# Fitting an antibody to a plant RPA14 subunit

The surface this antibody Fv covers combines helices, strands and loops, with charged side chains set among hydrophobic ones. It belongs to replication protein A 14 kDa subunit A from Arabidopsis thaliana.

Target: MDTSSPSAFVNGALLRRFIGQKVRTVIQVTGSEIGSVVGKSTDDLQIVVRGSSPPSPLTTYLEVIGIAESDNAIRAETWTNFGNTFDTQNYNELCKLANGEFKHLFI

Starting design: VH: QVQLVQSGAEVKKPGASVKVSCKGSGYTSTHNFMHWVRQAPGQRLEWIGEILISEGITRYNQKFKGRVTLTVDISASTAYMELSSLRSEDTAVYYCARDERRLLAMLIWGQGTLVTVSS VL: DVVMTQSPLSLPVTPGEPASISCRSSQSLPPIRARLGFNWYLQKPGQSPQLLIYGVSNRFSGVPDRFSGSGSGTDFTLKISRVEAEDVGVYYCMQNGLDQVTFGQGTKVEIK

Backbone model:
Amino acid sequence: MDTSSPSAFVNGALLRRFIGQKVRTVIQVTGSEIGSVVGKSTDDLQIVVRGSSPPSPLTTYLEVIGIAESDNAIRAETWTNFGNTFDTQNYNELCKLANGEFKHLFI
Amino acid sequence: QVQLVQSGAEVKKPGASVKVSCKGSGYTSTHNFMHWVRQAPGQRLEWIGEILISEGITRYNQKFKGRVTLTVDISASTAYMELSSLRSEDTAVYYCARDERRLLAMLIWGQGTLVTVSS
Amino acid sequence: DVVMTQSPLSLPVTPGEPASISCRSSQSLPPIRARLGFNWYLQKPGQSPQLLIYGVSNRFSGVPDRFSGSGSGTDFTLKISRVEAEDVGVYYCMQNGLDQVTFGQGTKVEIK
């Protein structure tokens, strides 16, 4: 468990602003392979999440905390099943608040 | 070919506000940032801020201390910059510039809008 | 705040000769961040700025190969191997790899 670095709330479009930094995001899982989980962000962009030992079984929605490696890839540190329904529009609004004029409230 | 066309020159008095528009094609991919940059006569380029077109998420140069507001009307393919409490030092050419999705570079620039603040 | 300091600020050049412009960042740019957000722009007289080099060293489409960029950390360089008349204007470095976007002061290149 990482206790030393805050993670930024991001969706797919924001990921490139945080390359090299710790991010928190939610994806809708569309596939999995050994060493990676593929899904789409809450704003409908493809995201690849690399790392060992995702939850088994995966739910449709998965929270990932990790290091952004590119505009569409994350190296996972923590995985969390979020179940099979999730309000993606509210998540995008959270990202707006967390990265906009109210970002000082998300520490 | 993507182009950004800005609204025309403005003359304002100190204390007023100005709203510059930046209309373009190519907002069909909405995962880009629109930047605003100004250039006072004989001075360097100065970044004002950026807005993520798809989400309306903004980042501002702190120098402007809440005097600037960036917005986008996706249906009209138009970005706006509003600068309030104008001072004579705000006299400048104001540019919009759109980035490229995979880069943090200002790729396509508008023609510029001269804003003159004088009493 | 990250300050980008260009040197020289004025660069008169004889046509056909090389030119070199230095840009120093007050904070180190990690390599990944520089490759996304360290750029060079040219503003020709009477025109809007235009992208010249992106990601430290990549020429934008249509930019002649006489232009090259290099650098890392705090020190970046733009070189023009042989200056032509169409290259006159003000060159700006810019970083968008840290918290704020900042431009250098500009380097005015002119033919003497």
């Amino acid at each position: 468990m990482d206790t030393s670095s805050p993670s930024a709330f991001v969706n797919g479009a924001l990921l490139r602003r945080f390359i090299g930094q710790k991010v928190r995001t939610v994806i809708q899982v569309t596939g999995s392979e050994i060493g990676s989980v593929v899904g789409k962000s809450t704003d409908d962009l493809q995201i690849v999440v690399r790392g060992s030992s995702p939850p088994s079984p995966l739910t449709t929605y998965l929270e990932v905390i990790g290091i952004a490696e590119s505009d569409n890839a994350i190296r996972a540190e923590t995985w969390t099943n979020f179940g099979n329904t999730f309000d993606t529009q509210n998540y995008n609004e959270l990202c707006k608040l967390a990265n906009g004029e109210f970002k000082h409230l998300f520490i | 070919q993507v182009q950004l066309v800005q609204s025309g020159a403005e003359v304002k008095k100190p204390g007023a506000s100005v709203k510059v528009s930046c209309k373009g094609s190519g907002y069909t991919s909405t995962h880009n940032f629109m930047h605003w940059v100004r250039q006072a006569p004989g001075q360097r380029l100065e970044w004002i801020g950026e807005i993520l077109i798809s989400e309306g998420i903004t980042r501002y140069n702190q120098k402007f201390k809440g005097r600037v507001t960036l917005t986008v009307d996706i249906s009209a393919s138009t970005a706006y910059m509003e600068l309030s409490s104008l001072r004579s030092e705000d006299t400048a050419v104001y540019y919009c510039a759109r980035d490229e999705r995979r880069l943090l570079a200002m790729l396509i620039w508008g023609q510029g809008t001269l804003v003159t603040v004088s009493s | 705040d990250v300050v980008m300091t260009q040197s020289p600020l004025s660069l008169p050049v004889t046509p056909g000769e090389p030119a070199s412009i230095s840009c120093r960042s007050s904070q180190s740019l990690p390599p990944i961040r520089a490759r996304l957000g360290f750029n060079w722009y040219l503003q020709k007289p009477g025109q809007s700025p235009q992208l010249l080099i992106y990601g430290v060293s990549n020429r934008f489409s249509g930019v002649p190969d006489r232009f090259s960029g290099s650098g890392s950390g705090t020190d970046f360089t733009l070189k023009i191997s042989r200056v032509e008349a169409e290259d006159v204007g003000v060159y700006y470095c810019m970083q968008n790899g840290l918290d704020q976007v900042t431009f250098g002061q500009g380097t005015k290149v002119e033919i003497k």

All structures and binding effects here are computed, not measured. Numbering is sequential along each chain. Binder residues carry VH or VL, and unlabelled residues are the target's. Each candidate is built on the baseline, the best design so far.

## Candidate 1

VH E55F replaces a CDR-H2 glutamate whose contacts are unknown, because the starting design has no reliable pose. The predicted interaction probably suffers. The variant cannot be placed either, leaving the cause open.

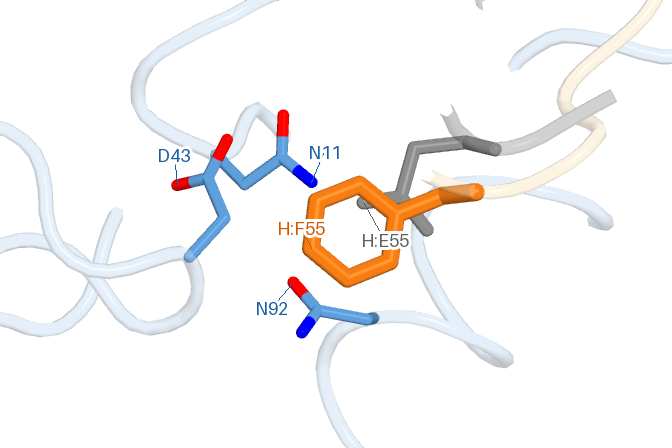
VH E55F near target N11, D43 and N92, with the old side chain gray, the new one orange and the target's residues blue. Dashes in these pictures mark polar contacts in a single prediction; some don't hold up in repeat predictions, and the text doesn't count them.

## Candidate 2

VL N96D adds a negative charge to CDR-L3 of the starting design. Predicted binding afterward: about unchanged. The pose remains uncertain, and the mutation is dropped.

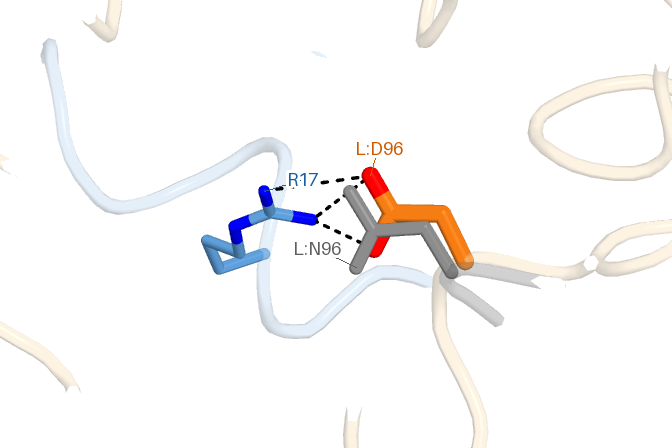
VL N96D with target R17.

## Candidate 3

Let's talk about VH E100Q, which neutralizes a CDR-H3 acid. It hurts predicted binding. The charge may matter, but no dependable pose shows how.

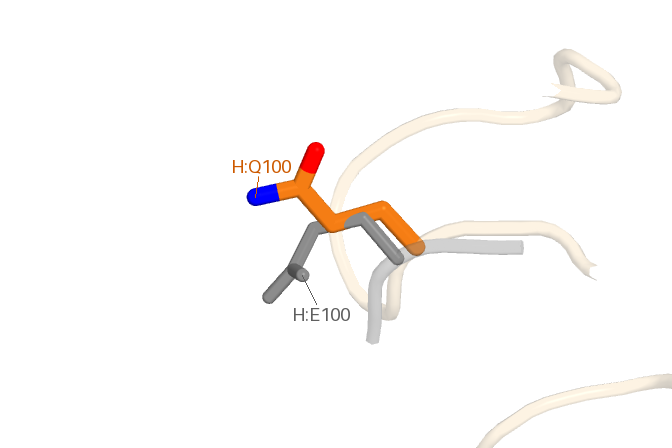
VH E100Q, with no target residue close enough to draw.

## Candidate 4

VH N32D + VH E55F + VL G37L alters three loops of the still unplaced starting design. Relative to the baseline, it is predicted to bind better, and it is carried forward.

A pose emerges: VH F55 rests against D43 and N92, VL L37 grazes R16, and VH D32 has no lasting contact. Removing an acid beside D43 could ease repulsion, but VH E55F alone did not help, so credit belongs to the combination.

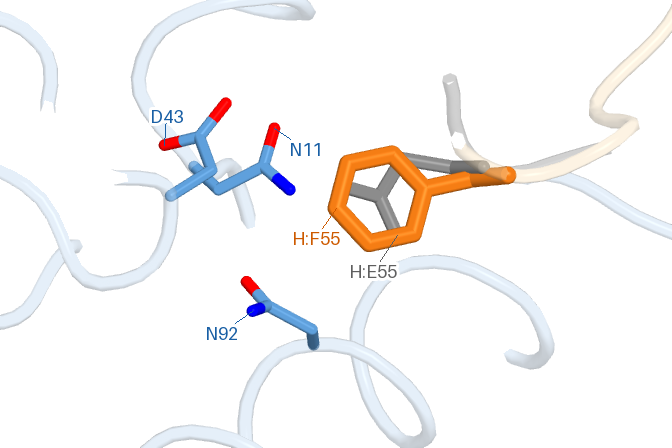
VH E55F with target N11, D43 and N92.

## Candidate 5

VL L29Q changes a CDR-L1 leucine with no stable target contact. For this variant, predicted binding improves greatly, making it the baseline.

The glutamine has no steady partner either, but VL P30 now meets G20 and VL L98 meets Q21. The effect seems indirect, perhaps through a change in how the loop sits.

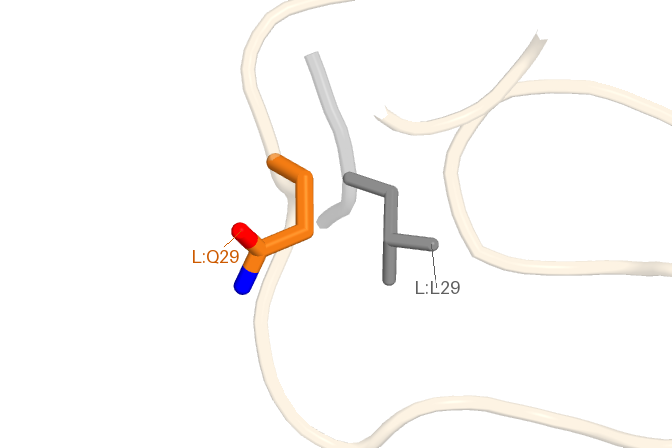
VL L29Q, with the old binder overlaid on the new pose and no target residue nearby.

## Candidate 6

VH R102S removes a CDR-H3 arginine with no consistent target partner. The predicted interaction suffers.

Serine also finds no partner. VH F33 and VH D99 gain packing, but VH H31 loses A13, and the recent G20 and Q21 contacts disappear. The arginine may support the loop's shape.

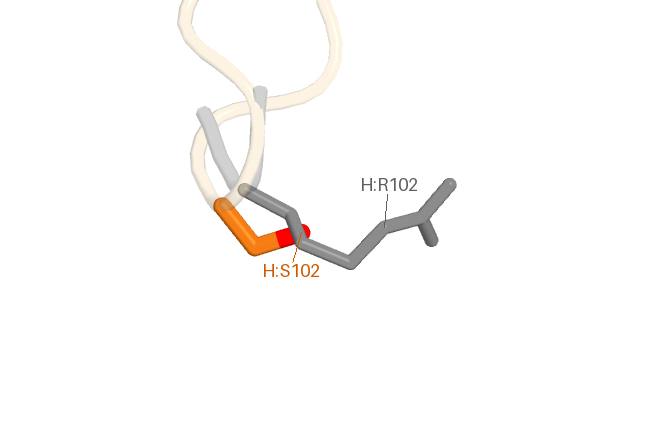
VH R102S, with no target residue in range.

## Candidate 7

Next comes VH F55H + VH R101Y + VL L37I. VH F55 lies against A13, D43, N92 and K96, and VL L37 against I19. VH R101 touches L45 and holds D71 by a salt bridge and a backbone hydrogen bond. Predicted binding afterward: sharply reduced.

Histidine hydrogen-bonds to N11 and D43, but tyrosine keeps only L45 and isoleucine leaves I19. Losing the charge pair with D71 is a plausible cause, though not isolated.

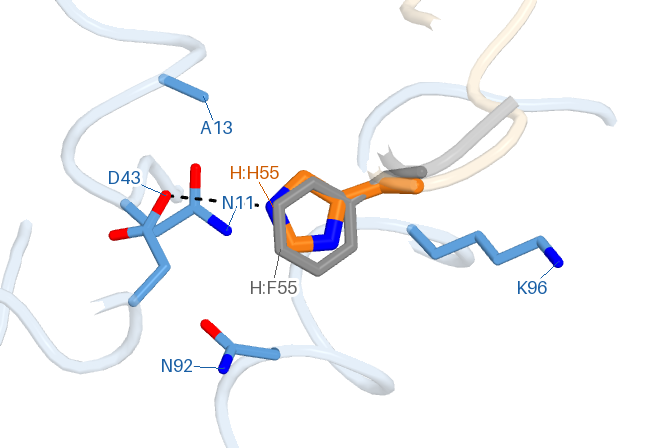
VH F55H with target N11, A13, D43, N92 and K96.

## Candidate 8

Consider VH L52W, at a CDR-H2 leucine nestled against A13 and L14. It badly hurts predicted binding. No reliable pose survives, suggesting that tryptophan is too bulky for this hydrophobic spot.

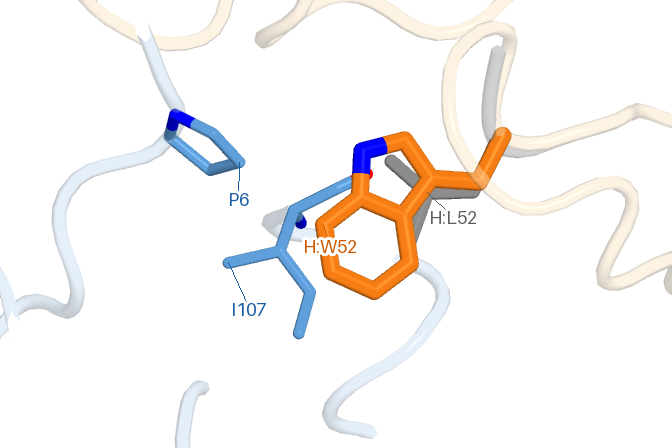
VH L52W with target P6 and I107, the old binder overlaid on the new pose.

## Candidate 9

In VH H31N + VH E100Q + VL I32H, the original histidine contacts A13, L45 and the D43 backbone, the glutamate brushes R16, and the isoleucine meets I19 and E69. Relative to the baseline, this is predicted to bind far worse.

The pose becomes uncertain. Lost packing may contribute, and VH E100Q was already unfavorable alone.

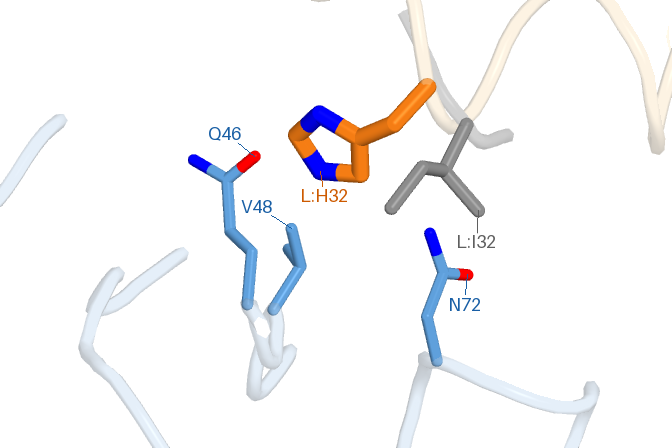
VL I32H with target Q46, V48 and N72, the old binder overlaid on the new pose.

## Candidate 10

VH L104W enlarges a CDR-H3 leucine lying against R16 and D71. For this variant, predicted binding deteriorates steeply.

Tryptophan keeps both partners, reaches I19 and hydrogen-bonds to D71. However, VH F55 loses K96 and VL L36 loses S70, so the ring may gain local contacts by disturbing the wider fit.

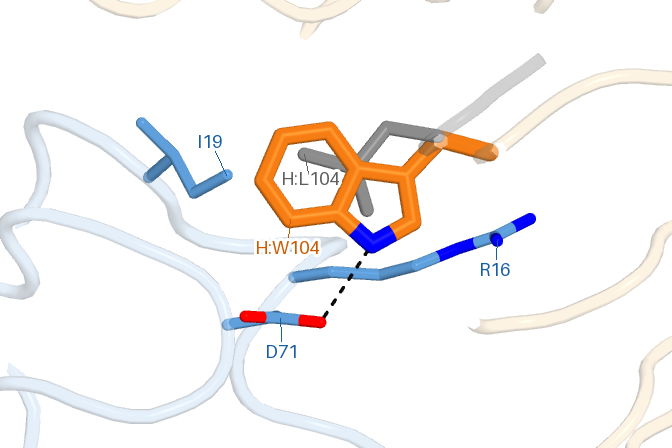
VH L104W with target R16, I19 and D71.

## Candidate 11

VH R59D + VL R33V + VL L36T spans both chains. VH R59 sits near the similarly charged R17, VL R33 hydrogen-bonds to the backbone of R17 and I19, and VL L36 covers I19 and S70. The predicted interaction suffers heavily.

The binder can no longer be placed reliably. An acid should suit R17, but losing the CDR-L1 contacts may outweigh that.

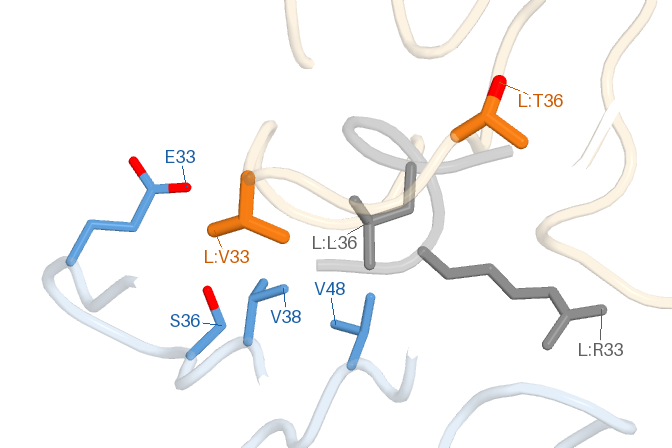
VL R33V + VL L36T with target E33, S36, V38 and V48, the old binder overlaid on the new pose.

## Candidate 12

In VH T58A + VH D99E + VL P31E, the threonine skims R17 and N99, the aspartate forms a salt bridge with R16, and the proline has no steady contact. Predicted binding afterward: improved. All three mutations join the baseline.

VH E99 keeps the bridge and also packs against R16, which gains a bridge to VH E50. VH A58 only brushes R17, and VL E31 has no stable partner. Glutamate's longer reach could explain the gain, though it is not tested alone.

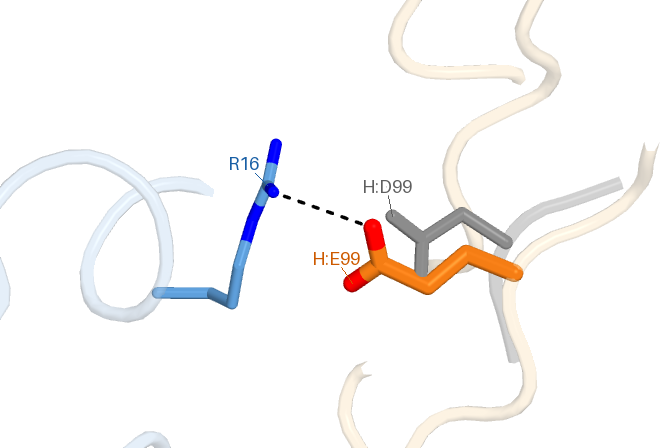
VH D99E with target R16.

## Candidate 13

Let's talk about VH R59Y, which replaces an arginine close to the positive R16 and R17. It helps predicted binding and is kept.

Tyrosine lies against R17 and hydrogen-bonds to N99, while VH R101 gains a bond to the A13 backbone. The neutral ring likely relieves repulsion while preserving packing.

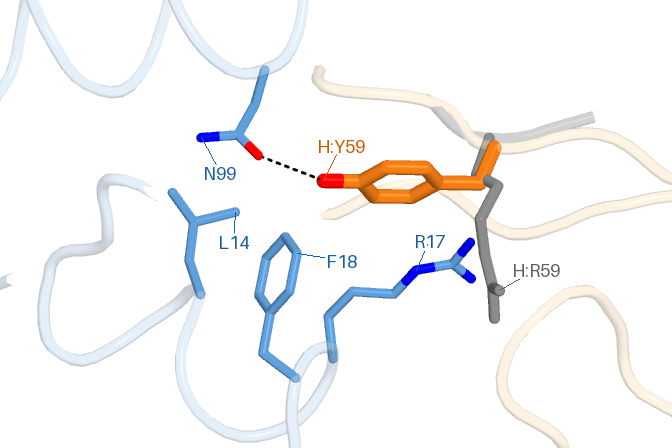
VH R59Y with target L14, R17, F18 and N99.

## Candidate 14

VH H31S + VH Y59W + VL L36V changes the histidine on A13, D43 and L45, the tyrosine on R17 and N99, and the leucine on I19 and S70. It is predicted to bind about as well as the baseline, which stays.

Serine makes only light contact, tryptophan keeps R17 and valine keeps I19. New packing elsewhere, including VH F55 against L14 and C95, may offset the losses.

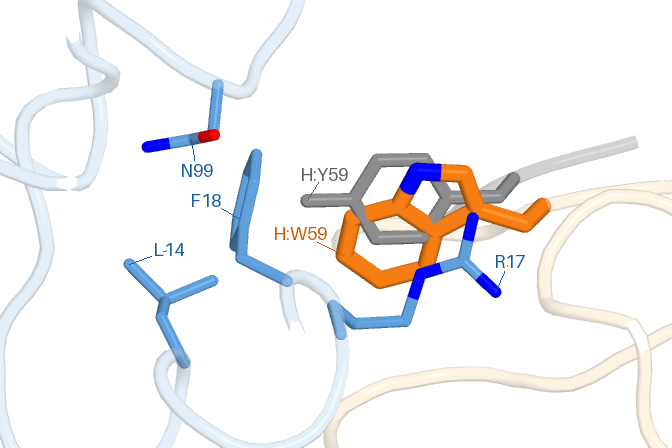
VH Y59W with target L14, R17, F18 and N99.

## Candidate 15

VH Y59H + VH R102N + VH L104A replaces that same tyrosine, the partnerless arginine, and the leucine on R16 and D71. For this variant, predicted binding deteriorates severely.

Histidine keeps R17 but not N99, asparagine grazes D71, and alanine scarcely reaches R16. VH R101 also loses its D71 salt bridge. A loosened CDR-H3 is one plausible explanation.

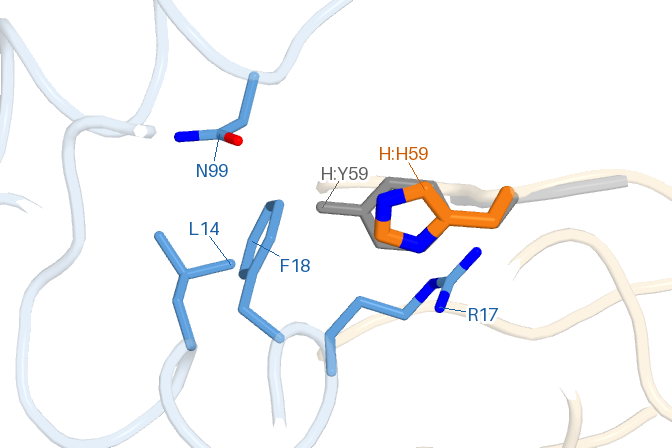
VH Y59H with target L14, R17, F18 and N99.

## Candidate 16

VH F55D + VH E99D + VL P30N swaps the ring on N11, A13, N92 and K96, the glutamate paired with R16, and the proline on G20. The predicted interaction suffers.

Asparagine keeps G20 and bonds to its backbone, but VH D55 only skims N11 and K96, and VH D99 hardly reaches R16. Both aspartates may be too small to supply the lost packing.

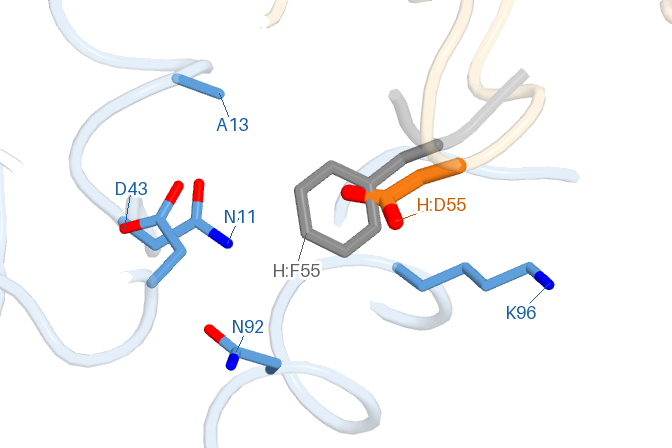
VH F55D with target N11, A13, D43, N92 and K96.

## Candidate 17

VH E99Y changes only the glutamate paired with R16. Predicted binding afterward: reduced. Tyrosine still lies against R16 but cannot form a salt bridge, suggesting that packing alone is not enough here.

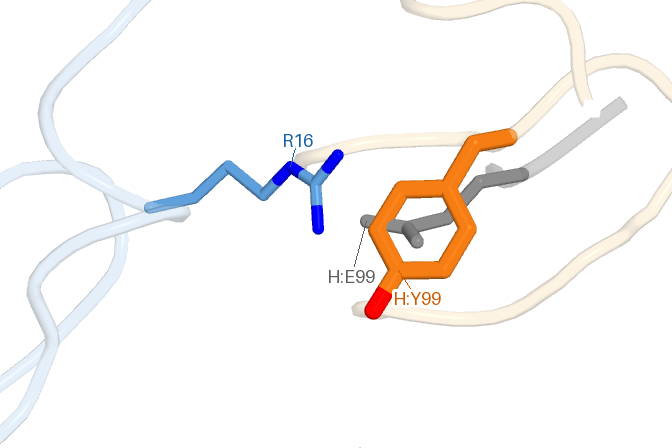
VH E99Y with target R16.

## Candidate 18

Now take VH F55Y, which adds a hydroxyl to the ring on N11, A13, N92 and K96. It leaves predicted binding about the same and is not kept.

Tyrosine hydrogen-bonds to N11 and reaches L14, while VH Y59 loses its bond to N99 and VH E99 its packing against R16. Gains and losses may cancel.

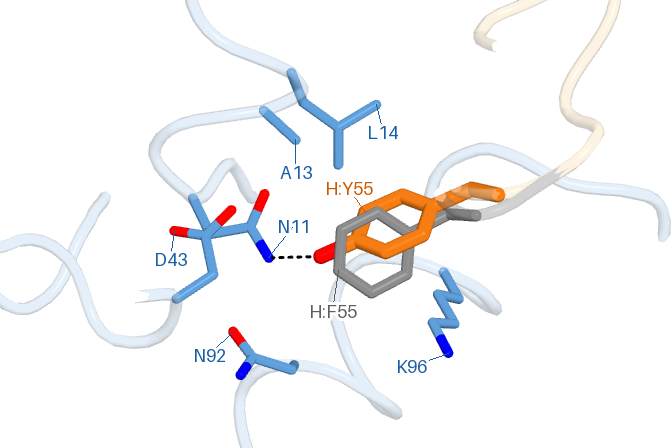
VH F55Y with target N11, A13, L14, D43, N92 and K96.

## Candidate 19

VH Y59R + VH E99D + VL I32L reverts the tyrosine on R17 and N99 and the glutamate on R16, and reshapes the isoleucine on G20 and E69. Relative to the baseline, it is predicted to bind far worse.

Arginine again faces R17, aspartate bridges to R16 while VH E50 stops doing so, and leucine keeps only E69. Renewed repulsion and thinner packing probably both contribute.

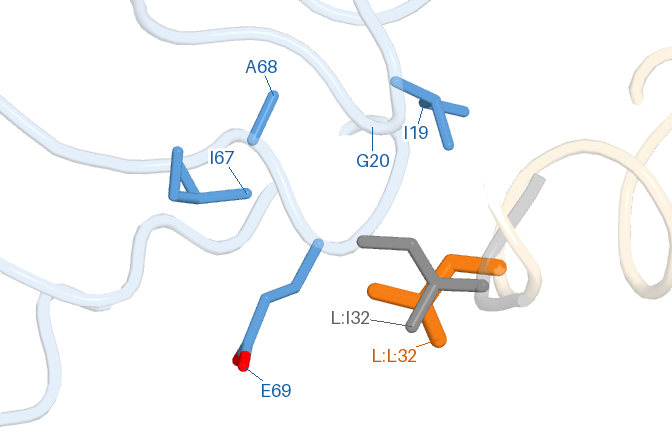
VL I32L with target I19, G20, I67, A68 and E69.

## What this target wants

The best design is candidate 13, carrying VH N32D + E55F + T58A + R59Y + D99E and VL L29Q + P31E + G37L. Its interface is modelled confidently, and it is predicted to bind far better than the start.

Final design: VH: QVQLVQSGAEVKKPGASVKVSCKGSGYTSTHDFMHWVRQAPGQRLEWIGEILISFGIAYYNQKFKGRVTLTVDISASTAYMELSSLRSEDTAVYYCAREERRLLAMLIWGQGTLVTVSS VL: DVVMTQSPLSLPVTPGEPASISCRSSQSQPEIRARLLFNWYLQKPGQSPQLLIYGVSNRFSGVPDRFSGSGSGTDFTLKISRVEAEDVGVYYCMQNGLDQVTFGQGTKVEIK

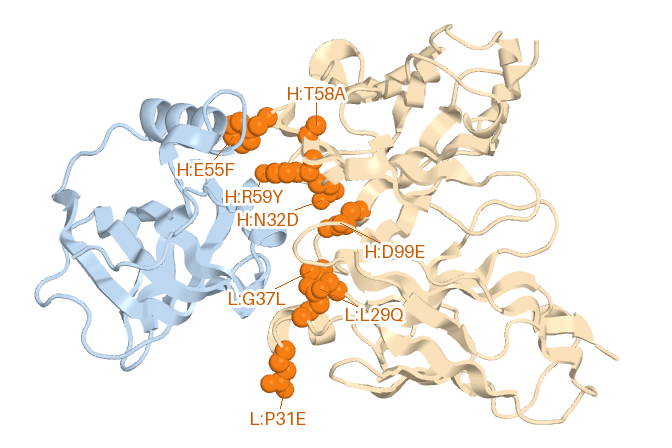
The final complex, target pale blue and binder pale orange, with mutated side chains as orange spheres.

The predictions favor complementary charges: glutamates at VH 50 and VH 99 for R16, and arginine at VH 101 for D71. Beside R17, they prefer a neutral aromatic at VH 59, with tyrosine also bonding to N99.

Around those pairs, they favor hydrophobic side chains of fitting size: leucine at VH 52 for A13 and L14, leucine at VH 104 against R16 and D71, and phenylalanine or tyrosine at VH 55. VL P30, VL I32, VL L36 and VL L37 cover the strand at I19 and G20, while VL R33 bonds to the target backbone, though these positions were only changed in groups.

They disfavor tryptophan at VH 52 or VH 104, arginine at VH 59, and losing the acid at VH 99. Residues without steady contacts count too: glutamine at VL 29 and arginine at VH 102 are both preferred, perhaps because they shape the loops that meet the target.